# Antibody substitutions against a Faecalibacterium DUF4367 protein

The target is a DUF4367 domain-containing protein from Faecalibacterium.

Target sequence: IEMQLTYQMDGEPLEQLPNGYSDHYVPDGFERDYERGYDNEISFLHAYVDANDKSIFYYVDCSVIQDYGQIETFDNEHTVYERIKVGTADATLGTNNSGGRTGYVLVWEKDGISHTIIGKISREELLRIAESIS

Starting antibody Fv, numbered sequentially along each chain: VH: EVQLVQSGAEVKKPGESLKISCKGSGYTDDNYFTGWVRQMPGKGLEWMGIIVPEFPYTRYSPSFQGQVTISADKSITTAYLQWSSLKASDTAMYYCARNRFRIGLDYWGQGTLVTVSS VL: DIVMTQTPLSSPVTLGQPASISCRSSQSLLGRYGKNVLSWLQQRPGQPPRLLIYDASNRFSGVPDRFSGSGAGTDFTLKISRVEAEDVGVYYCMQGVRLPFTFGGGTKVEIK

A model of the two together, with the target as the first chain:
């Protein structure tokens, strides 16, 4: 069983990400991993790892939504989901406590862009990263 | 030094369940994704999905969403591909590979042949 | 989904002669840091695929220099400067720009 997310679109679809669209906050002690990502005009995935503990990491994944009505599904066996806000946008937060360190997945849609943050970072840092995306 | 070793070939009947495994070794860090790729007899490669074992977090190709389950056990560095009810059309070679996104699928398992026939 | 189209489907080549394989994508594979996220894989008969080229032109560890990749945007080429018997197999391009990752249909290289 998996949690499902459906994208709905008001207005015209974007052809590309806005100029300079990115995450703009990186928690202290994290370094960008350029080997584990991609970045182009319609999507990016930026990976970060803790400089002192390679098992602590997070990803920021943003994409222009091109297939509205598509359903995305997520793990439901080890992750507990709740609805929260990122700014004014509704978001889904998944919390996984099954490992030695709590992991989060945060998913939301805003202005025709799908956003996902996945990582073993504090909930507070996760939300700061999410609020920095523009 | 990086190796991915898959479980052995399987012969099954339609409607049976199956879970195959992919055990990794020789990794220098824990920040990796495992991908699964299908190759139907005489056909090309199809990306099925990817898992980050840390969470786990799984993303499926739309063609495979709801058809298979990808899972992982980080404690033994193993990813799994699972069917609840096999079909004859699931007959194929299944590969796992380490996914480094930009670098691609850099190391591959030897493959697991799954044969589903009445 | 990004559609990857390979030509030719089959490339019979005389031993020692060059081979050239084309891959086209339905969308640009160019990243904002100037890298084209395109890889080439080789699958010898009866073997799993192996990585040859990443970032369109970078050879992976252990890959002979007779393999070279080029191209940008939507048009990419894999070249084998002098085909050897061990180069027989099917070659696939793959984009790593956006999920779901997608492969080209494959090009079979064979000795004639």
């Amino acid at each position: 069983i998996e949690m499902q997310l459906t994208y709905q679109m008001d207005g015209e679809p974007l052809e590309q990400l806005p100029n300079g669209y990115s995450d703009h906050y990186v928690p202290d002690g994290f370094e960008r991993d350029y080997e584990r990502g991609y970045d182009n005009e319609i999507s990016f995935l930026h990976a970060y790892v803790d400089a002192n503990d390679k098992s602590i990491f997070y990803y920021v994944d943003c994409s222009v939504i091109q297939d509205y009505g598509q359903i995305e599904t997520f793990d439901n066996e080890h992750t507990v989901y709740e609805r929260i806000k990122v700014g004014t946008a509704d978001a889904t937060l998944g919390t996984n406590n099954s490992g030695g360190r709590t992991g989060y997945v945060l998913v939301w849609e805003k202005d025709g862009i799908s956003h996902t943050i996945i990582g073993k970072i504090s909930r507070e840092e996760l939300l700061r990263i999410a609020e920095s995306i523009s | 030094e990086v190796q991915l070793v898959q479980s052995g070939a399987e012969v099954k009947k339609p409607g049976e369940s199956l879970k195959i495994s992919c055990k990794g070794s020789g990794y220098t860090d824990d920040n990796y994704f495992t991908g699964w790729v299908r190759q139907m007899p005489g056909k090309g490669l199809e990306w099925m999905g990817i898992i980050v074992p840390e969470f786990p977090y799984t993303r499926y190709s739309p063609s495979f969403q709801g058809q298979v389950t990808i899972s992982a056990d980080k404690s033994i560095t193993t990813a799994y591909l699972q069917w609840s009810s096999l079909k004859a059309s699931d007959t194929a070679m299944y590969y796992c590979a380490r996914n480094r996104f930009r670098i691609g699928l850099d190391y591959w398992g030897q493959g697991t042949l799954v044969t589903v026939s009445s | 989904d990004i559609v990857m189209t390979q030509t030719p489907l089959s490339s019979p080549v005389t031993l020692g002669q060059p081979a050239s394989i084309s891959c086209r994508s339905s969308q640009s594979l160019l990243g904002r840091y100037g890298k084209n996220v395109l890889s080439w894989l080789q699958q010898r008969p009866g073997q799993p695929p192996r990585l040859l080229i990443y970032d369109a032109s970078n050879r992976f560890s252990g890959v002979p220099d007779r393999f070279s990749g080029s191209g940008a945007g939507t048009d990419f080429t894999l070249k084998i400067s002098r085909v050897e018997a061990e180069d027989v197999g099917v070659y696939y391009c793959m984009q790593g720009v956006r999920l779901p990752f997608t492969f080209g249909g494959g090009t079979k290289v064979e000795i004639k």

Nothing here is measured in a lab: every structure and every effect on binding is a computed prediction.

## CDR-H2 and CDR-L1

Problem 1. The starting design is the first reference. Heavy-chain P56 grazes target D75, H78 and N96, while light-chain Y33 hydrogen-bonds to target R32 and rests against Y34 and D39. Is binding predicted to be better with heavy-chain P56S and light-chain Y33E?

Solution. Yes, far better, and this variant becomes the reference. Light-chain E33 keeps the packing and forms a salt bridge with target R32, despite the like charge of D39 nearby. Heavy-chain S56 makes little contact, but its neighbor F55 gains a backbone hydrogen bond with target D75. The charge pair, a backbone freed from proline, or both may be responsible.

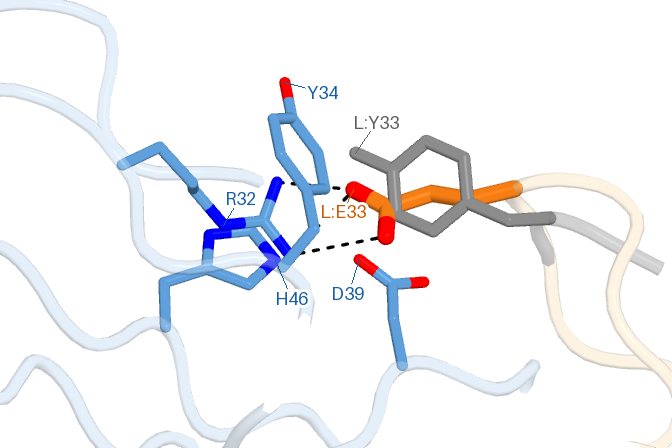
Light-chain Y33E near target R32, Y34 and D39, with the old side chain gray, the new one orange and target residues blue. Only one of the repeated predictions is pictured each time, with dashes for its possible hydrogen bonds; the text goes by what most predictions agree on, which may be fewer bonds.

Problem 2. Heavy-chain S56 skims target T73, F74 and D75. Light-chain R32 forms a salt bridge with target D39, touches E41 and hydrogen-bonds to the backbones of Y21, D39 and N40. Sort heavy-chain S56T with light-chain R32K: stronger binder, weaker binder or no change?

Solution. A weaker binder, as modelled, so the reference stays. Heavy-chain T56 settles against target D75. Light-chain K32 still pairs with target D39 but loses the bonds to Y21 and N40. Lysine's more limited hydrogen bonding or threonine's extra bulk could explain the loss.

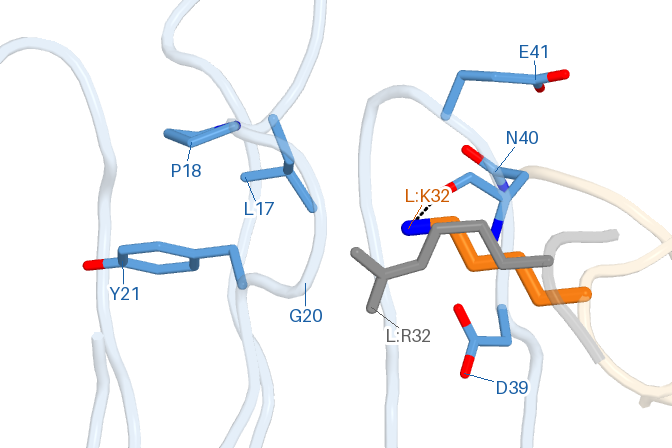
Light-chain R32K near target Y21, D39, N40 and E41.

Problem 3. Heavy-chain P53 has no lasting target contact, and light-chain G31 only brushes target D39 and N40. With heavy-chain P53V and light-chain G31N, does the binder become less sticky?

Solution. No, it is predicted to be stickier, and both substitutions join the reference. Heavy-chain V53 stays off the target and light-chain N31 merely grazes target D39, so their own contacts do not explain the gain. The effect may be indirect, as heavy-chain D30 and F55 now reach target F57.

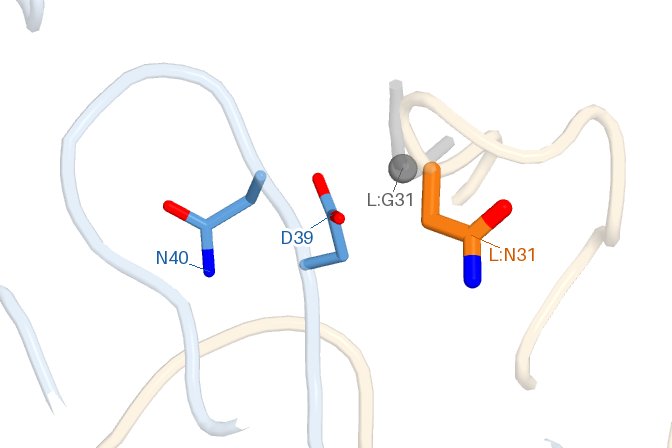
Light-chain G31N beside target D39 and N40.

## The loops around target E35, R36 and F57

Problem 4. Heavy-chain D30 lies against target F57. Would heavy-chain D30Y be an upgrade for binding?

Solution. No, the prediction is a wash, and the reference stands. Tyrosine touches target S55 as well as F57, but a larger surface here seems to add little.

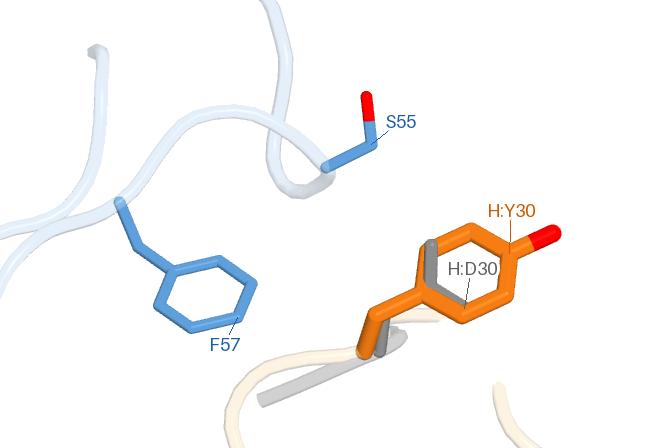
Heavy-chain D30Y beside target S55 and F57.

Problem 5. Heavy-chain I103 leans on target E35, and light-chain R32 engages target Y21, D39 and N40. Would heavy-chain I103V with light-chain R32K strengthen the grip?

Solution. No, computed binding stays roughly level, and neither is kept. The shorter valine loses target E35, while lysine gives up the bond to target Y21 and the D39 salt bridge. This tolerance hints that heavy-chain S56T is the costlier change in step 2, though neither step isolates it.

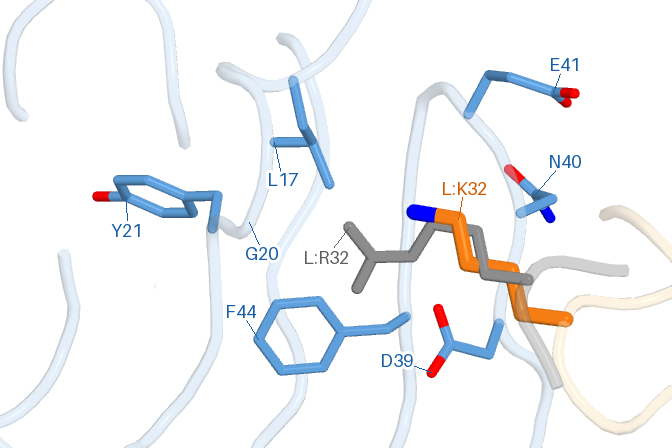
Light-chain R32K near target Y21, D39 and N40.

Problem 6. Heavy-chain D29 forms a salt bridge with target R36 and touches K54. Heavy-chain F55 nestles among target F57, Y59, I118, G119 and K120. Does the antibody bind better with heavy-chain D29Q and F55W?

Solution. No, predicted binding is about the same, leaving the reference unchanged. Glutamine retains only target K54. Tryptophan fills much the same site as phenylalanine and adds a backbone hydrogen bond with target D75, suggesting room for a larger ring.

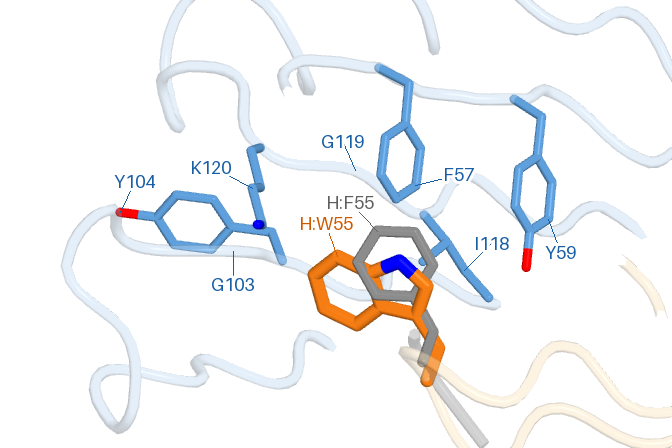
Heavy-chain F55W among target F57, G103, I118, G119 and K120.

Problem 7. Heavy-chain F33 presses on target L45 and Y59. Heavy-chain R100 forms a salt bridge with target E35, close to the positive R36. Is heavy-chain F33G with R100H a stronger binder, a weaker binder or unchanged?

Solution. A far weaker binder by prediction, and it is dropped. The complex cannot be modelled reliably, so the new contacts are unknown. Glycine removes a whole ring and loosens the backbone, a plausible cause, but the arginine is lost too.

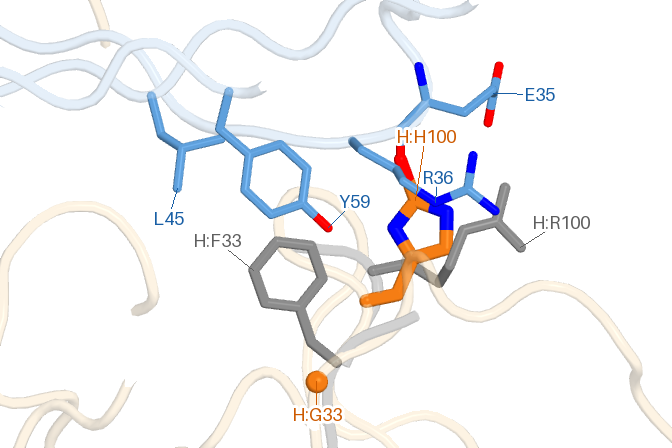
Heavy-chain R100H and F33G with target E35, R36, L45 and Y59.

Problem 8. Heavy-chain Y32 just reaches target Y59, while heavy-chain F55 occupies the patch around target F57 and I118. Do heavy-chain Y32P and F55P make the binder less sticky?

Solution. Yes, far less sticky in the model, so the reference holds. Heavy-chain P32 makes no stable contact, and P55 meets target N96, V105 and I118 but misses F57. Heavy-chain N31 also loses its backbone bond to target R36. The prolines probably distort the loops as well as removing aromatic surface, and their shares cannot be separated.

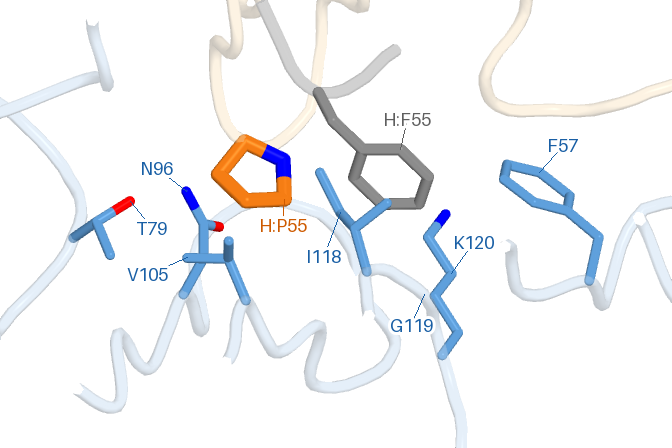
Heavy-chain F55P among target F57, N96, V105 and I118.

## CDR-H2 and CDR-H3 on the target's strands

Problem 9. Heavy-chain Y57 hydrogen-bonds to target D61 and E72 and lies across F74, T116 and I118. Suppose heavy-chain Y57K is swapped in. Is that an upgrade?

Solution. No, a predicted downgrade, and tyrosine stays. Lysine forms salt bridges with both acids and still reaches the other three residues. A flexible chain probably covers this surface less well than a flat ring, and burying a charge can cost more than salt bridges repay.

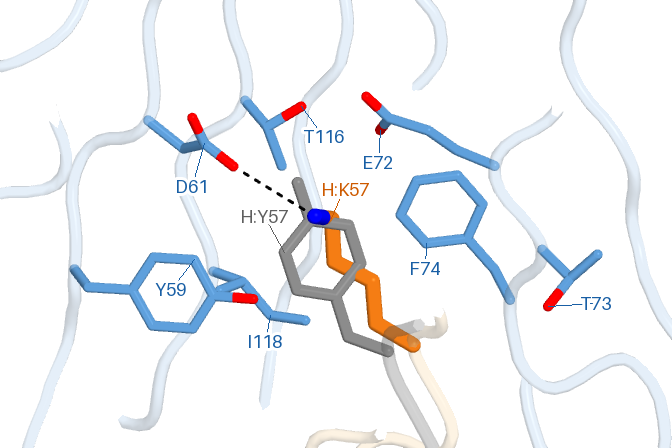
Heavy-chain Y57K with target D61, E72, F74, T116 and I118.

Problem 10. Heavy-chain V52 touches target Y59. Would heavy-chain V52L strengthen the grip?

Solution. Yes, it strengthens modelled binding and enters the reference. Leucine spans target F57 and Y59, and its longer hydrophobic side chain probably fills the space beside these rings better. The gain comes even though heavy-chain D29 loses its salt bridge with target R36.

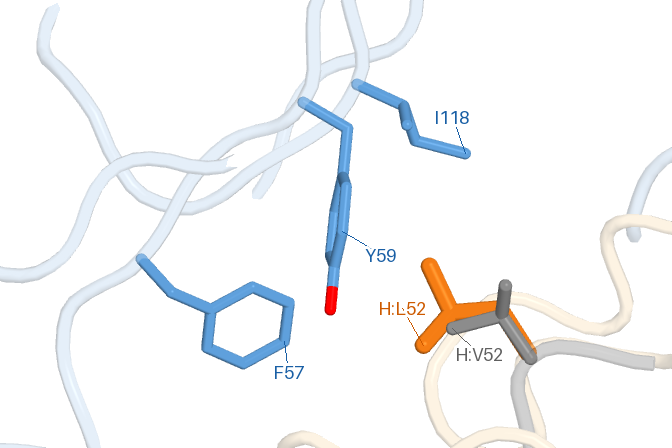
Heavy-chain V52L beside target F57, Y59 and I118.

Problem 11. Heavy-chain Y57 bonds to target D61 and covers E72, F74, T116 and I118. Heavy-chain F101 rests on target R36, G37, Y38 and L45. Is binding better with heavy-chain Y57H and F101L?

Solution. No, it is computed to be about the same, and neither is retained. Histidine hydrogen-bonds to target E72 and stays on F74 and I118, while leucine loses only target Y38. A polar ring may preserve what lysine does not in step 9.

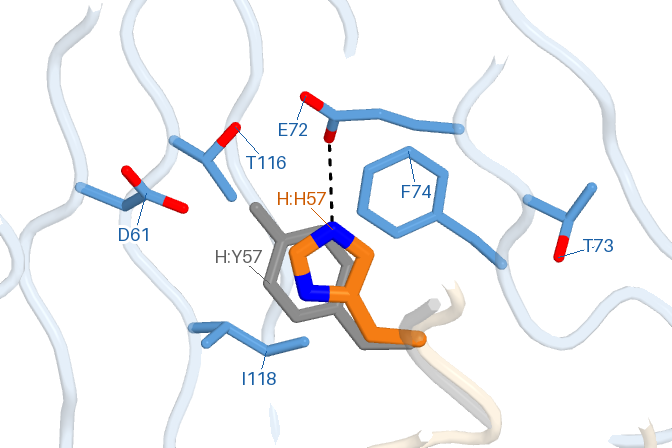
Heavy-chain Y57H with target D61, E72, F74 and I118.

Problem 12. Heavy-chain F101 again starts against target R36, G37, Y38 and L45. Which bin fits heavy-chain F101D: stronger, weaker or no change?

Solution. No change is predicted, and the reference remains. Aspartate touches only target G37, hydrogen-bonding to its backbone. Either that bond offsets the lost packing, or the ring contributes less than its contacts suggest.

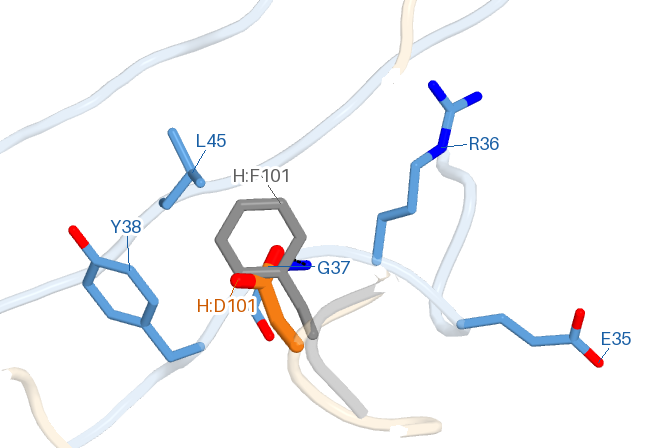
Heavy-chain F101D near target R36, G37, Y38 and L45.

## Polar contacts with the target's loops

Problem 13. Heavy-chain D29 sits against target S55, and heavy-chain Y32 brushes target R36. With heavy-chain D29R and Y32F, does the binder become less sticky?

Solution. No, it is expected to be about equally sticky, and the reference is kept. Arginine adds a backbone hydrogen bond with target S55, and phenylalanine settles on target R36. Heavy-chain D30 loses its salt bridge with target K120, so gains and losses may cancel.

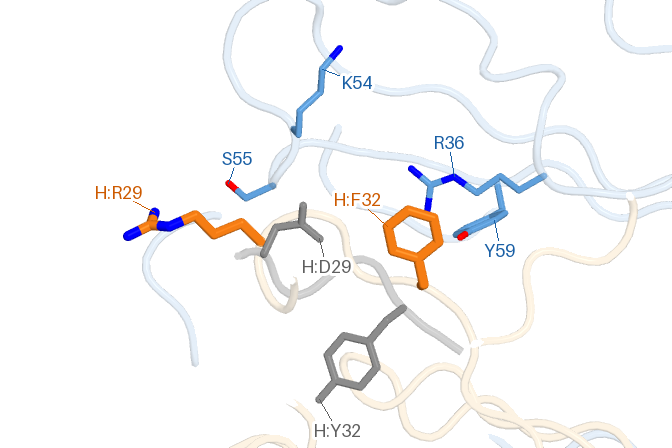
Heavy-chain D29R and Y32F with target R36, K54, S55 and Y59.

Problem 14. Heavy-chain E54 touches target F57 and forms a salt bridge with K120. Light-chain Q27 skims target E41. Would heavy-chain E54G with light-chain Q27H be an upgrade?

Solution. No, more of a wash in the model, and neither is adopted. Glycine loses both contacts, while histidine hydrogen-bonds to target E41. The salt bridge may be dispensable, or the new bond may compensate.

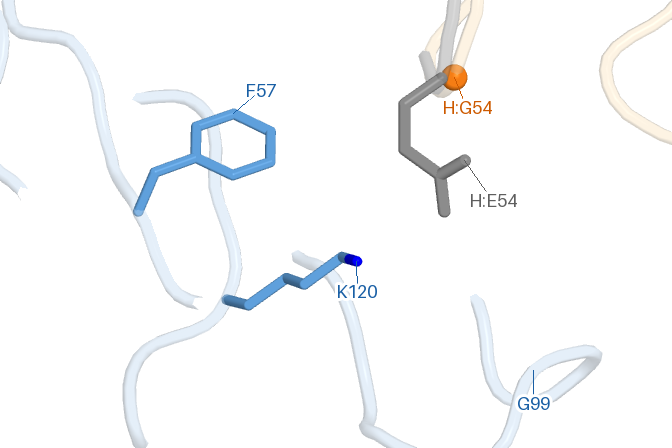
Heavy-chain E54G near target F57, G99 and K120.

Problem 15. Heavy-chain D29 contacts target S55. Heavy-chain N31 hydrogen-bonds to target R36 and Y59 and leans on F57. Would heavy-chain D29Y with N31T tighten the grip?

Solution. No, predicted binding stays roughly where it is, as does the reference. Tyrosine finds no lasting partner. Threonine still bonds to target R36 and Y59 and touches F57, so another small polar residue seems able to serve.

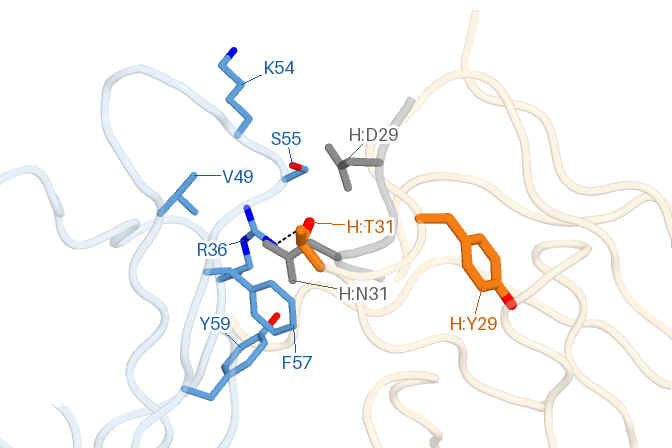
Heavy-chain N31T and D29Y with target R36, S55, F57 and Y59.

Problem 16. Heavy-chain N31 bonds to target R36 and Y59, while light-chain E33 pairs with target R32 and touches Y34 and D39. Does the antibody bind better with heavy-chain N31T and light-chain E33S?

Solution. No, about the same by prediction, so neither is carried forward. Threonine holds target R36 and Y59 through its backbone, while serine loses contact. New backbone bonds from heavy-chain R100 and R102 to target G37 may compensate, or the salt bridge gained in step 1 may matter little.

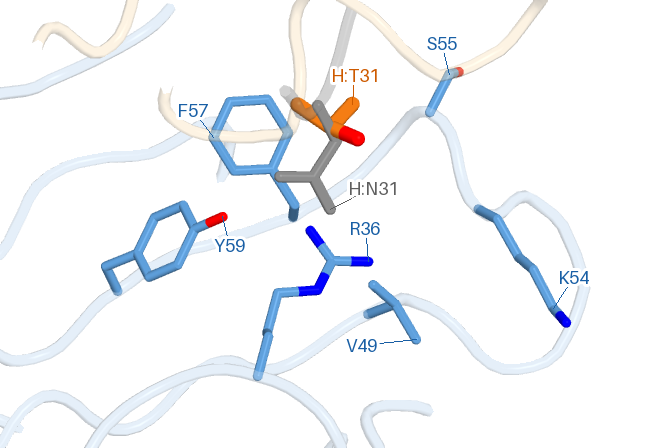
Heavy-chain N31T with target R36, S55, F57 and Y59.

Problem 17. Heavy-chain R100 forms a salt bridge with target E35, which heavy-chain I103 also touches. Sort heavy-chain R100H with I103K: stronger, weaker or no change?

Solution. No change in computed binding, and the reference stands. Histidine rests on target R36, and lysine takes over the salt bridge with target E35. This points toward heavy-chain F33G as the trouble in step 7, although the lysine could be masking a cost of R100H.

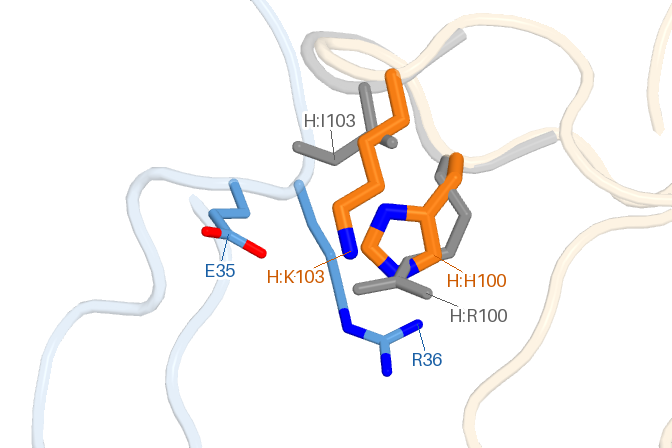
Heavy-chain R100H and I103K beside target E35 and R36.

## The whole interface

The best design comes from step 10. It carries heavy-chain V52L, P53V and P56S with light-chain G31N and Y33E. Its interface is confidently modelled, and its predicted binding is far better than the start's.

Final sequence: VH: EVQLVQSGAEVKKPGESLKISCKGSGYTDDNYFTGWVRQMPGKGLEWMGIILVEFSYTRYSPSFQGQVTISADKSITTAYLQWSSLKASDTAMYYCARNRFRIGLDYWGQGTLVTVSS VL: DIVMTQTPLSSPVTLGQPASISCRSSQSLLNREGKNVLSWLQQRPGQPPRLLIYDASNRFSGVPDRFSGSGAGTDFTLKISRVEAEDVGVYYCMQGVRLPFTFGGGTKVEIK

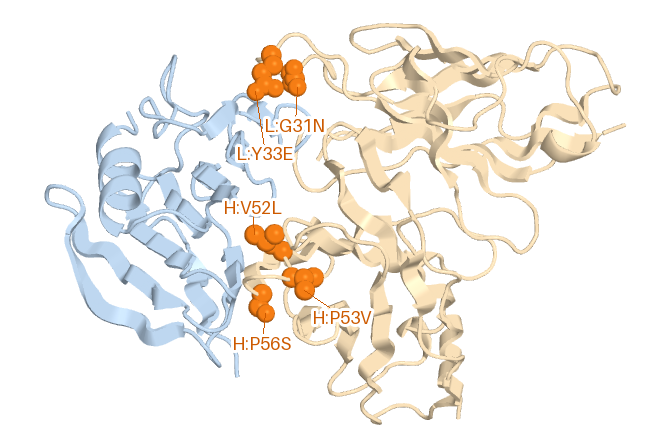
The final complex, with the target pale blue, the binder pale orange and side chains that differ from the start as orange spheres.

The predictions favor hydrophobic cover over the target strands bearing F57, Y59, F74 and I118. On the heavy chain, that means leucine at 52, an aromatic residue at 55, a hydrogen-bonding ring at 57 and probably phenylalanine at 33. They also favor heavy-chain S56 with light-chain E33, and heavy-chain V53 with light-chain N31, though these gains are seen only in pairs.

Around this core, the predictions accept asparagine or threonine at heavy-chain 31, a positive charge facing target E35 from heavy-chain 100 or 103, and varied side chains at heavy-chain 29, 30 and 101. The heavy-chain changes to avoid are lysine at 57, prolines at 32 and 55 together, F33G with R100H, and S56T alongside light-chain R32K. An added salt bridge alone does not promise stronger predicted binding.